# A helical minibinder against a bacterial AMMECR1 domain

## The starting design and how it sits

The target is a bacterial AMMECR1 domain-containing protein, possibly one domain of a longer chain, and the binder is a helical miniprotein of 92 residues.

Target sequence: MPTDPLGSALLVSARNAIGAKFGRPPQPVTPLPELTAPGASFVTLTQNGQLRGCIGSLEAQRPLASDVAENAFAAAFRDRRFPPLSEQELPRTRVEVSLLTPAEPFPVRSEEDALARLRPGVDGLILSYGRRRATFLPQVWESLPEPRQFMAQLKLKAGLAADFWDPEIRLARYGVRKWKET

Starting binder: RGESVLELLSKFFDPEEIDEIFEFLEERKGISEEEIRRALRDFDDEEFAEFMEKMLEDIERQSDDDFAKVVKQLFRFLGSVFKYIREYNRRR

The two are predicted to dock like this:
Amino acid sequence: MPTDPLGSALLVSARNAIGAKFGRPPQPVTPLPELTAPGASFVTLTQNGQLRGCIGSLEAQRPLASDVAENAFAAAFRDRRFPPLSEQELPRTRVEVSLLTPAEPFPVRSEEDALARLRPGVDGLILSYGRRRATFLPQVWESLPEPRQFMAQLKLKAGLAADFWDPEIRLARYGVRKWKET
Amino acid sequence: RGESVLELLSKFFDPEEIDEIFEFLEERKGISEEEIRRALRDFDDEEFAEFMEKMLEDIERQSDDDFAKVVKQLFRFLGSVFKYIREYNRRR
């Protein structure tokens, strides 16, 4: 159970957005300055521990409260991997909100420098090279725990060869804060 | 013990990339959204790897228009990352 006011507000905001589709009255959301500031979030829906929908934003371009509400709605009703959520599913659906921290430049002297300084399980990573760009969320470390493979697969996702490196590659890293309903 | 295909796709692709994959499968391969959902829900790792190999073979034969290039890149990445994950998990 989250005890942090921001997490509680985001979880309620997400659930309110889903319930609104079915005409349910919203629960009050405590006003916090973070809710009106730009934010990037992911909303994940689960049922019995299994994924039911997951939609999010990689860039902070709209107020966090709006971002969470829109992502929650999309996770419930517009995630193409699943049929739209039915009202009967609501009681067994759990909400998780992930808030991305602002990405910060991660200047490195070389690929080996990057690999030595990456923090498995912690860092989300953005790679840019010319017009090519790819992002891994921190949860990817669960599947790719070795930094060399994490970087190699990120390069492949960006459309680069797995062993490619060029001094013009730009990296940025970010974190995630998560809250789950009980 | 392993993650579902759905969970892995959520880790590695954003919603726009998922949309492009669905659009390609529907428009170029005639595979309906319902069929895609069923595969994502029901396939085990071996069945999904086999599905991916067949799709990659078909995609490599397609023309190199801009839409096909984007989908080829996504499928090559998906094939590589899933192969690595399966091999890594078996060694553990």

All structures here are models, and every effect on binding is judged from a computed interface, with nothing measured.

On one side of the site, binder F12 and F77 lie against a largely nonpolar surface formed by target F136, V140, L144 and L156, bordered by S143, Q153 and K157. On the other, binder helices 1 to 3 surround the target loop carrying R80, R81 and F82. Between them, binder D14 and P15 touch target L58 and I55.

Each variant is built on the best design so far, called the baseline, and compared with it. Substitutions are always in the binder.

## Helix 1 and the contacts around the arginine loop

The first variant is K11->L/P15->N. K11, in helix 1, lies against target Q139, forms a salt bridge with E142 and hydrogen-bonds to S143, while P15, in helix 2, rests on I55. Predicted binding is about the same, and the starting design remains the baseline. L11 gives up the polar bonds but touches Q139 and V140, and N15 still meets I55. Nonpolar contact may make up for the lost bonds, which are probably weak at an exposed edge.

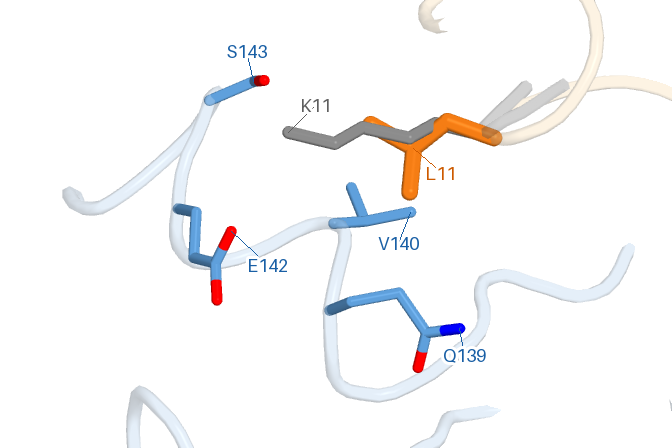
K11->L near target Q139, V140, E142 and S143, with the old side chain gray, the new one orange and target residues blue, as in all close-ups. Here and below, any dashes link polar atoms that lie close in one sampled model; the text follows the consensus of the predictions, so the two can differ.

R37->W/F77->Y alters both sides of the site. R37, in helix 3, hydrogen-bonds to the backbone of target R80 and F82 and leans on R81 and F82. F77, in helix 5, sits among target F136, Q153, L156 and K157. The pair is predicted to impair binding severely and is dropped. Y77 keeps the same neighbours, but W37 touches only R81, and binder I18 and F22 lose contact with the arginine loop. A bulky indole may disturb that loop's fit, or the added hydroxyl at 77 may be poorly accommodated.

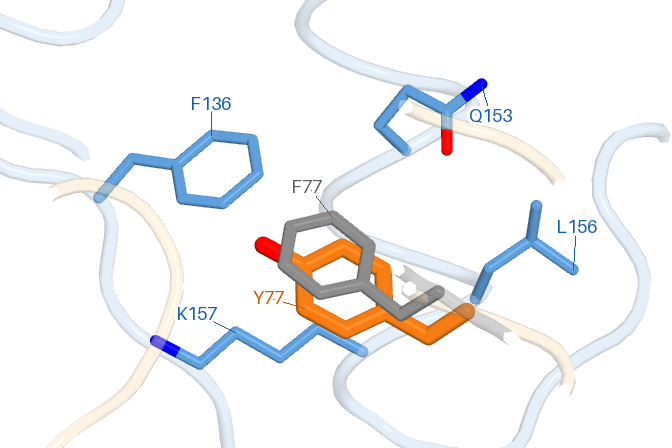
F77->Y among target F136, Q153, L156 and K157.

L8->M changes a helix 1 residue that only grazes target S143. Predicted affinity is essentially unchanged, so the baseline stands. M8 has no consistent partner on the target, which suggests that this position adds little to the interface.

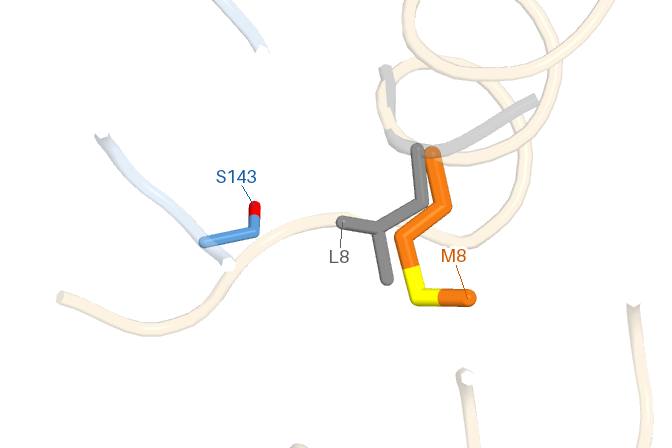
L8->M beside target S143.

R37->Q revisits the arginine that bonds to the backbone of target R80 and F82, this time alone. The variant scores level with the baseline and is not kept. Q37 preserves those hydrogen bonds and the packing against R81 and F82. An amide can donate to backbone carbonyls as a guanidinium does, so the positive charge appears dispensable.

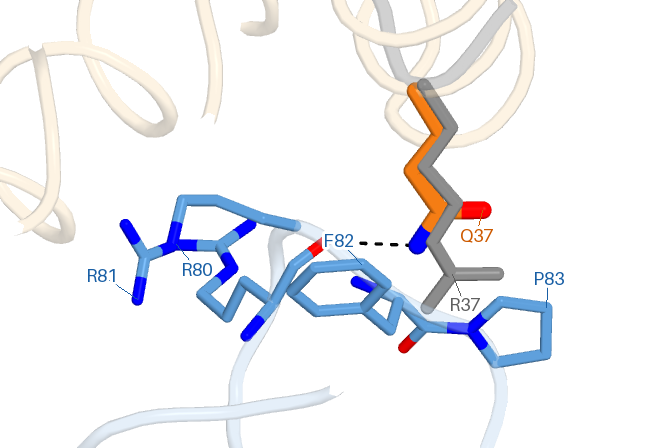
R37->Q against target R80, R81, F82 and P83.

## The nonpolar patch and the loop opposite

In L6->N/F12->W, both sites are in helix 1. L6 rests on target R81 and F82. F12 nestles among F136, V140, S143 and L144, with a backbone hydrogen bond to K157. No clear change in binding is predicted, and the baseline stays. W12 retains these contacts and N6 adds a backbone hydrogen bond to R81, while binder K11 loses its salt bridge to E142. The patch seems to have room for a larger aromatic ring, though gains and losses could be cancelling.

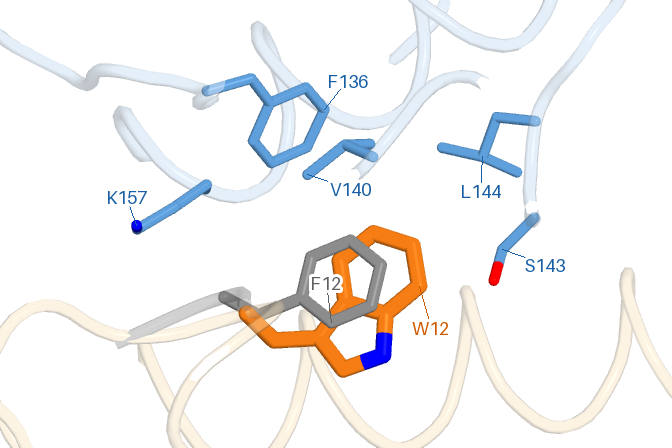
F12->W with target F136, V140, S143, L144 and K157.

F12->Y/E33->D adds a hydroxyl to that same ring and shortens a helix 3 acid that pairs with target R80. This is a much poorer predicted binder and is discarded. D33 keeps the salt bridge, and Y12 loses only the contact with S143, so the contacts hardly explain so large a drop. Burying a hydroxyl against nonpolar residues could be costly, but the pair does not isolate that effect.

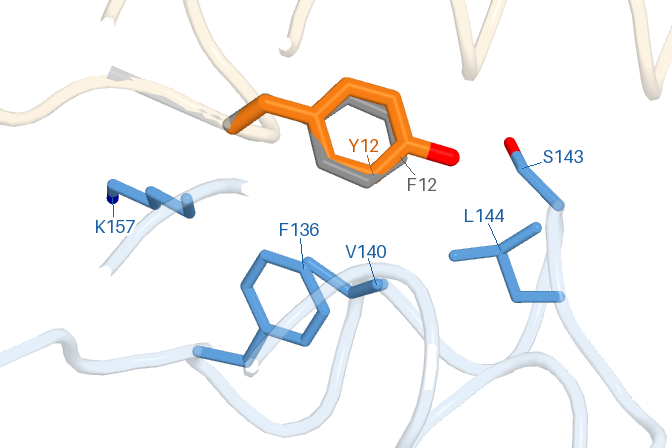
F12->Y with target F136, V140, S143, L144 and K157.

E23->D/F77->K shortens a helix 2 acid that just brushes target R80, and replaces the ring lying against F136, Q153, L156 and K157. Predicted affinity decreases, and neither substitution is kept. D23 gains a salt bridge to R80, but K77 reaches only K157, touching it and bonding to its backbone. Binder F12 and E17 also lose their bonds to K157. Stripping the ring from the patch and placing a positive charge beside a target lysine is the likelier cause.

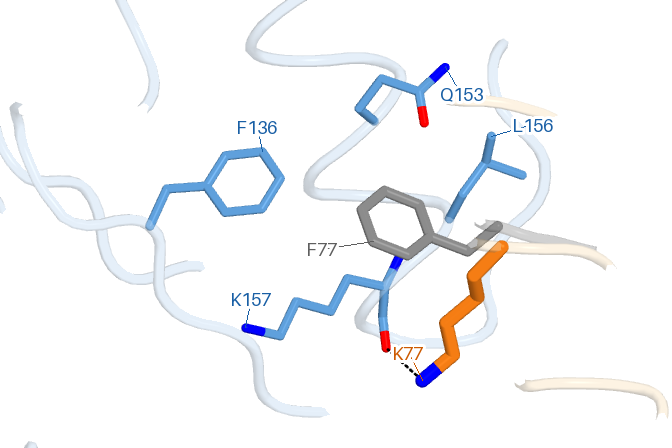
F77->K near target F136, Q153, L156 and K157.

L6->P/E26->N replaces the leucine on target R81 and F82, along with a helix 2 glutamate that forms a salt bridge with R80. The combination is predicted to improve binding and becomes the baseline. P6 stays on F82 and makes a backbone hydrogen bond to R81, while N26 has no lasting target contact. Binder E7 now bonds to the backbone of target L51, and K11 reaches V140. Proline is often well accommodated early in a helix and may reseat this one. However, N6 made the same bond to R81 without a net gain, and the credit cannot be divided between P6 and N26.

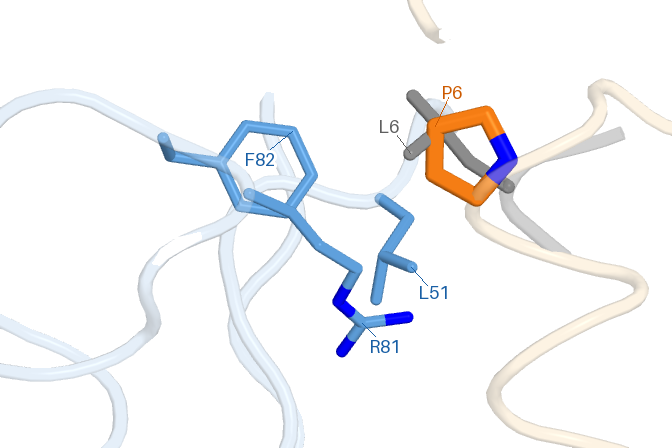
L6->P near target L51, R81 and F82.

## Helix 5 and a neighbouring loop

F77->I, on the baseline now carrying P6 and N26, puts a β-branched side chain in place of the ring that touches target F136, Q153, L156 and K157. It scores far below the baseline and is rejected. I77 holds L156 and K157 but no longer reaches F136 or Q153. Farther off, the bond from binder E7 to target L51 disappears, as does the contact of P15 with F42. The shorter side chain probably underfills the site and lets the binder shift.

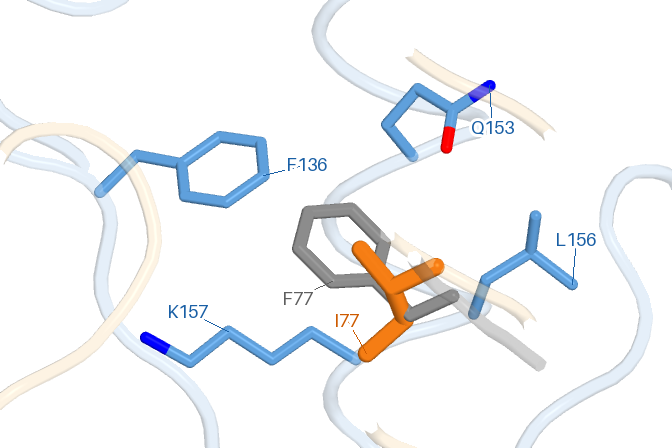
F77->I near target F136, Q153, L156 and K157.

F77->L tries the isomeric side chain against the same target residues. It is expected to reduce affinity, though less than isoleucine, and F77 stays. L77 touches Q153 and K157 but misses F136 and L156, and the same distant contacts are lost. Neither aliphatic residue reaches F136, which suggests that hydrophobicity is not enough without the length and flat face of the ring.

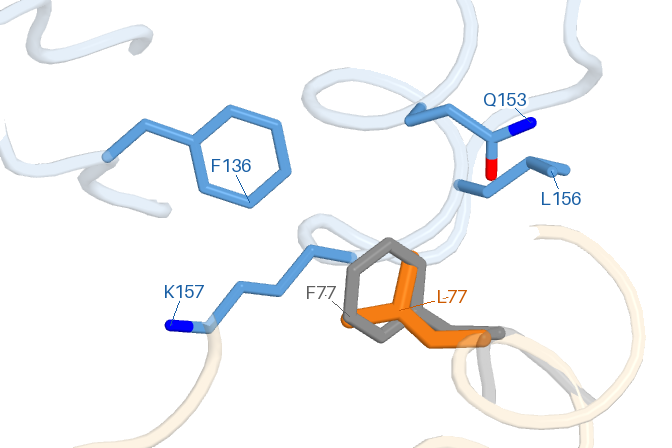
F77->L near target F136, Q153, L156 and K157.

Q62->N shortens a binder loop residue that has no regular contact with the target. Predicted binding holds steady, leaving the baseline in place. N62 is equally detached, and although binder E3 regains a hydrogen bond to target S143, this brings no evident benefit.

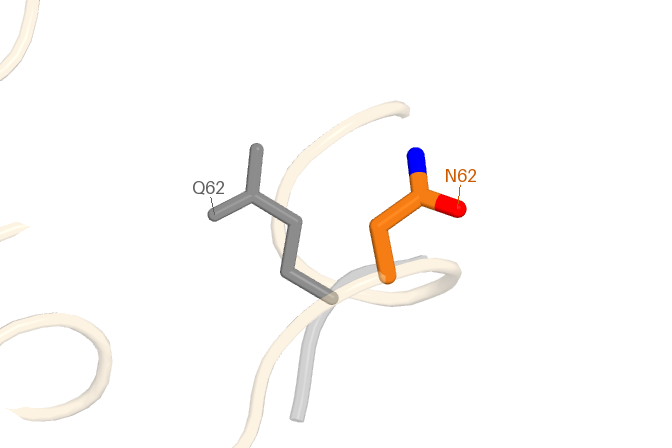
Q62->N, with no target residue close enough to be drawn.

S80->A removes the binder's helix 5 hydroxyl that hydrogen-bonds to target Q153. The two designs score about alike, so serine is retained. A80 makes only glancing contact with Q153 and L156. The bond may be worth little in competition with water, or alanine's helix preference may offset its loss.

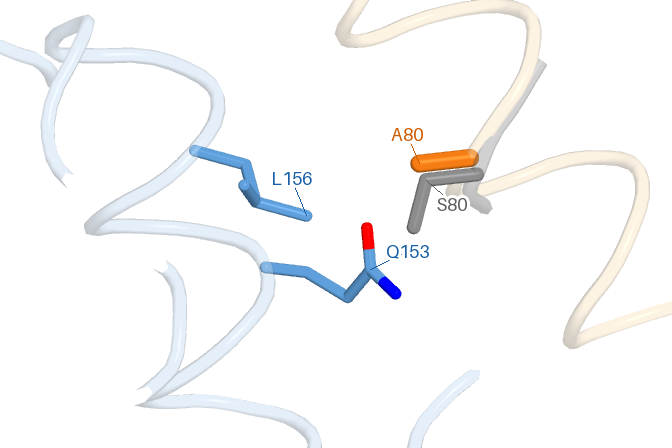
S80->A beside target Q153 and L156.

## The polar rim and the face of helix 1

E33->K reverses the charge of the helix 3 residue paired with target R80. The predicted effect is negligible, and the baseline is unchanged. K33 makes no persistent target contact, presumably because it can turn toward solvent. This salt bridge therefore looks optional, which also points to Y12 as the likelier problem in F12->Y/E33->D.

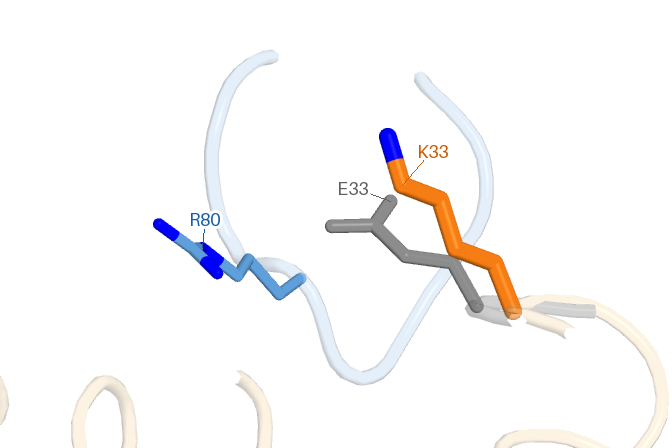
E33->K near target R80.

E7->G/E33->A removes that same acid along with E7, which lies against target L51 and hydrogen-bonds to its backbone. The variant scores below the baseline and is set aside. G7 scarcely meets L51, and A33 has no stable partner. Since losing the bridge at 33 was tolerated with lysine, G7 is the stronger suspect: it gives up the hold on the target strand and may loosen helix 1.

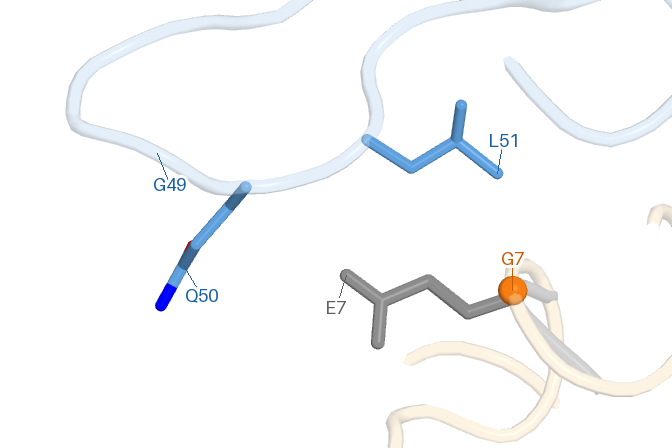
E7->G near target G49, Q50 and L51.

K11->G/Y88->M alters two residues at the edge of the patch. K11 lies across target Q139 and V140 and bonds to E142 and S143, while Y88, in helix 5, rests on P145. Predicted affinity falls sharply, and both original residues stay. G11 is left with faint contacts around Q139 and V140, and M88 only skims E146. Leucine was tolerated at 11, so lost bulk or helix stability is a more plausible cause than lost charge. Losing the tyrosine against P145 may also contribute.

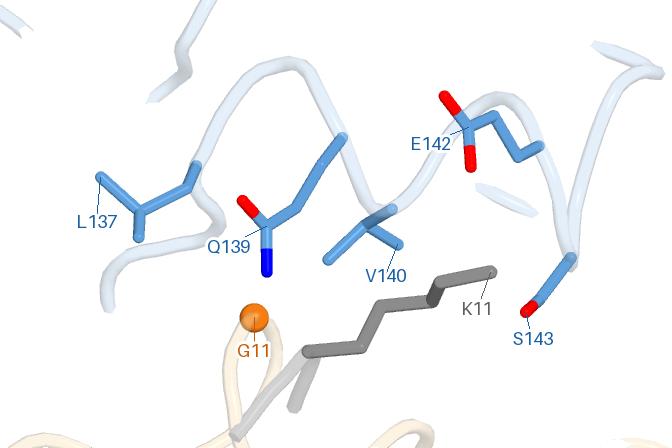
K11->G near target L137, Q139, V140, E142 and S143.

F12->K puts a charged side chain in place of the ring enclosed by target F136, V140, S143 and L144. It is predicted to impair binding greatly and is not adopted. The model finds no reliable placement for this variant, so its contacts cannot be described. Burying a charge in this nonpolar hollow would be expensive, consistent with tolerance of tryptophan and the poor showing of the tyrosine variant.

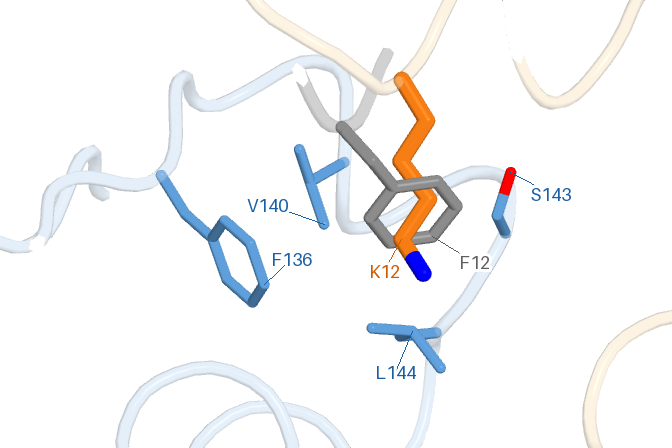
F12->K with target F136, V140, S143 and L144.

S10->M enlarges a helix 1 residue that touches target C54 and hydrogen-bonds to R81. The result is a poorer predicted binder, so S10 remains. M10 lies against L51 and C54, but the bond to R81 is gone and binder K11 loses contact with V140. The added packing apparently fails to repay the loss of a small polar group that fits closely.

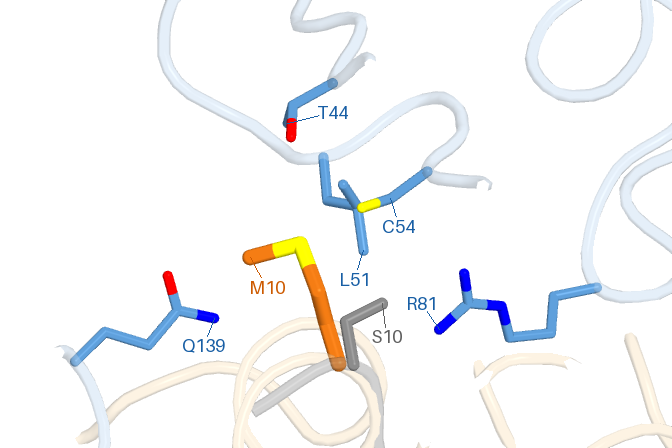
S10->M among target T44, L51, C54, R81 and Q139.

F13->L changes the loop residue just after helix 1, which touches target K157 only lightly. Predicted affinity increases, and the substitution joins the baseline. L13 makes the same marginal contact, so the contacts do not account for the gain. A change in the binder's own packing next to F12 is one possibility.

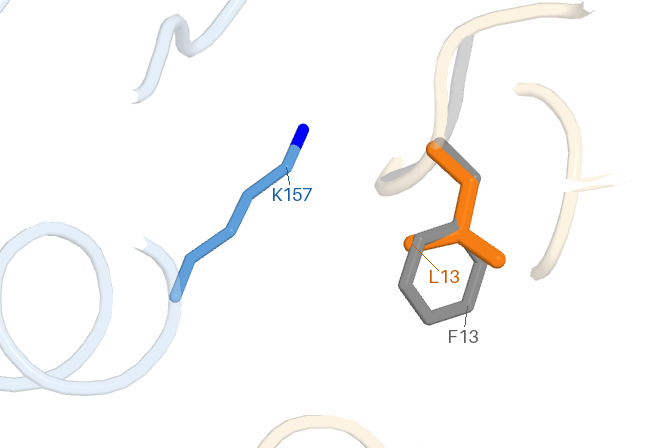
F13->L beside target K157.

## What the target wants

The best design carries L6->P/F13->L/E26->N. It is a better predicted binder than the starting design, and its interface is modelled with confidence.

Final binder: RGESVPELLSKFLDPEEIDEIFEFLNERKGISEEEIRRALRDFDDEEFAEFMEKMLEDIERQSDDDFAKVVKQLFRFLGSVFKYIREYNRRR

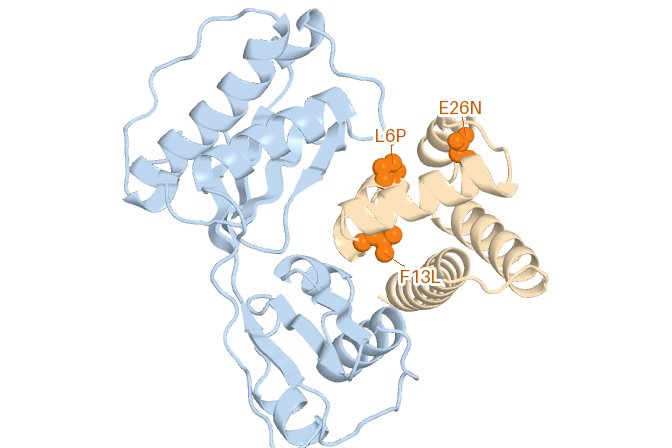
The whole final complex, with the target pale blue, the binder pale orange and the side chains that differ from the start shown as orange spheres.

The predictions favor aromatic side chains at binder positions 12 and 77, covering the target surface around F136, V140, L144 and L156. Position 12 takes phenylalanine or, in the one combination tried, tryptophan. At 77, every variant that replaces phenylalanine scores lower, with isoleucine and leucine each doing so alone.

Along helix 1, they favor a small polar residue at binder position 10 facing target R81, glutamate at 7 reaching the L51 backbone, and a substantial side chain at 11, charged or not. Proline at 6 and asparagine at 26 are supported as a pair, and leucine at 13 on its own. Binder position 37 appears to suit a flexible donor, arginine or glutamine, that can reach the backbone of the target's arginine loop.

Exposed polar contacts seem to matter less. Binder D19, E23 and E33 all pair with target R80 in the final model, but the bridge from E33 can go at no clear predicted cost, as can the bond from binder S80 to target Q153.

The predictions argue against lysine at 12, aliphatic residues at 77 and methionine at 10. With less certainty, since these came in pairs, they also disfavor tyrosine at 12 or 77, lysine at 77, tryptophan at 37, glycine at 7 or 11, and giving up the tyrosine at 88.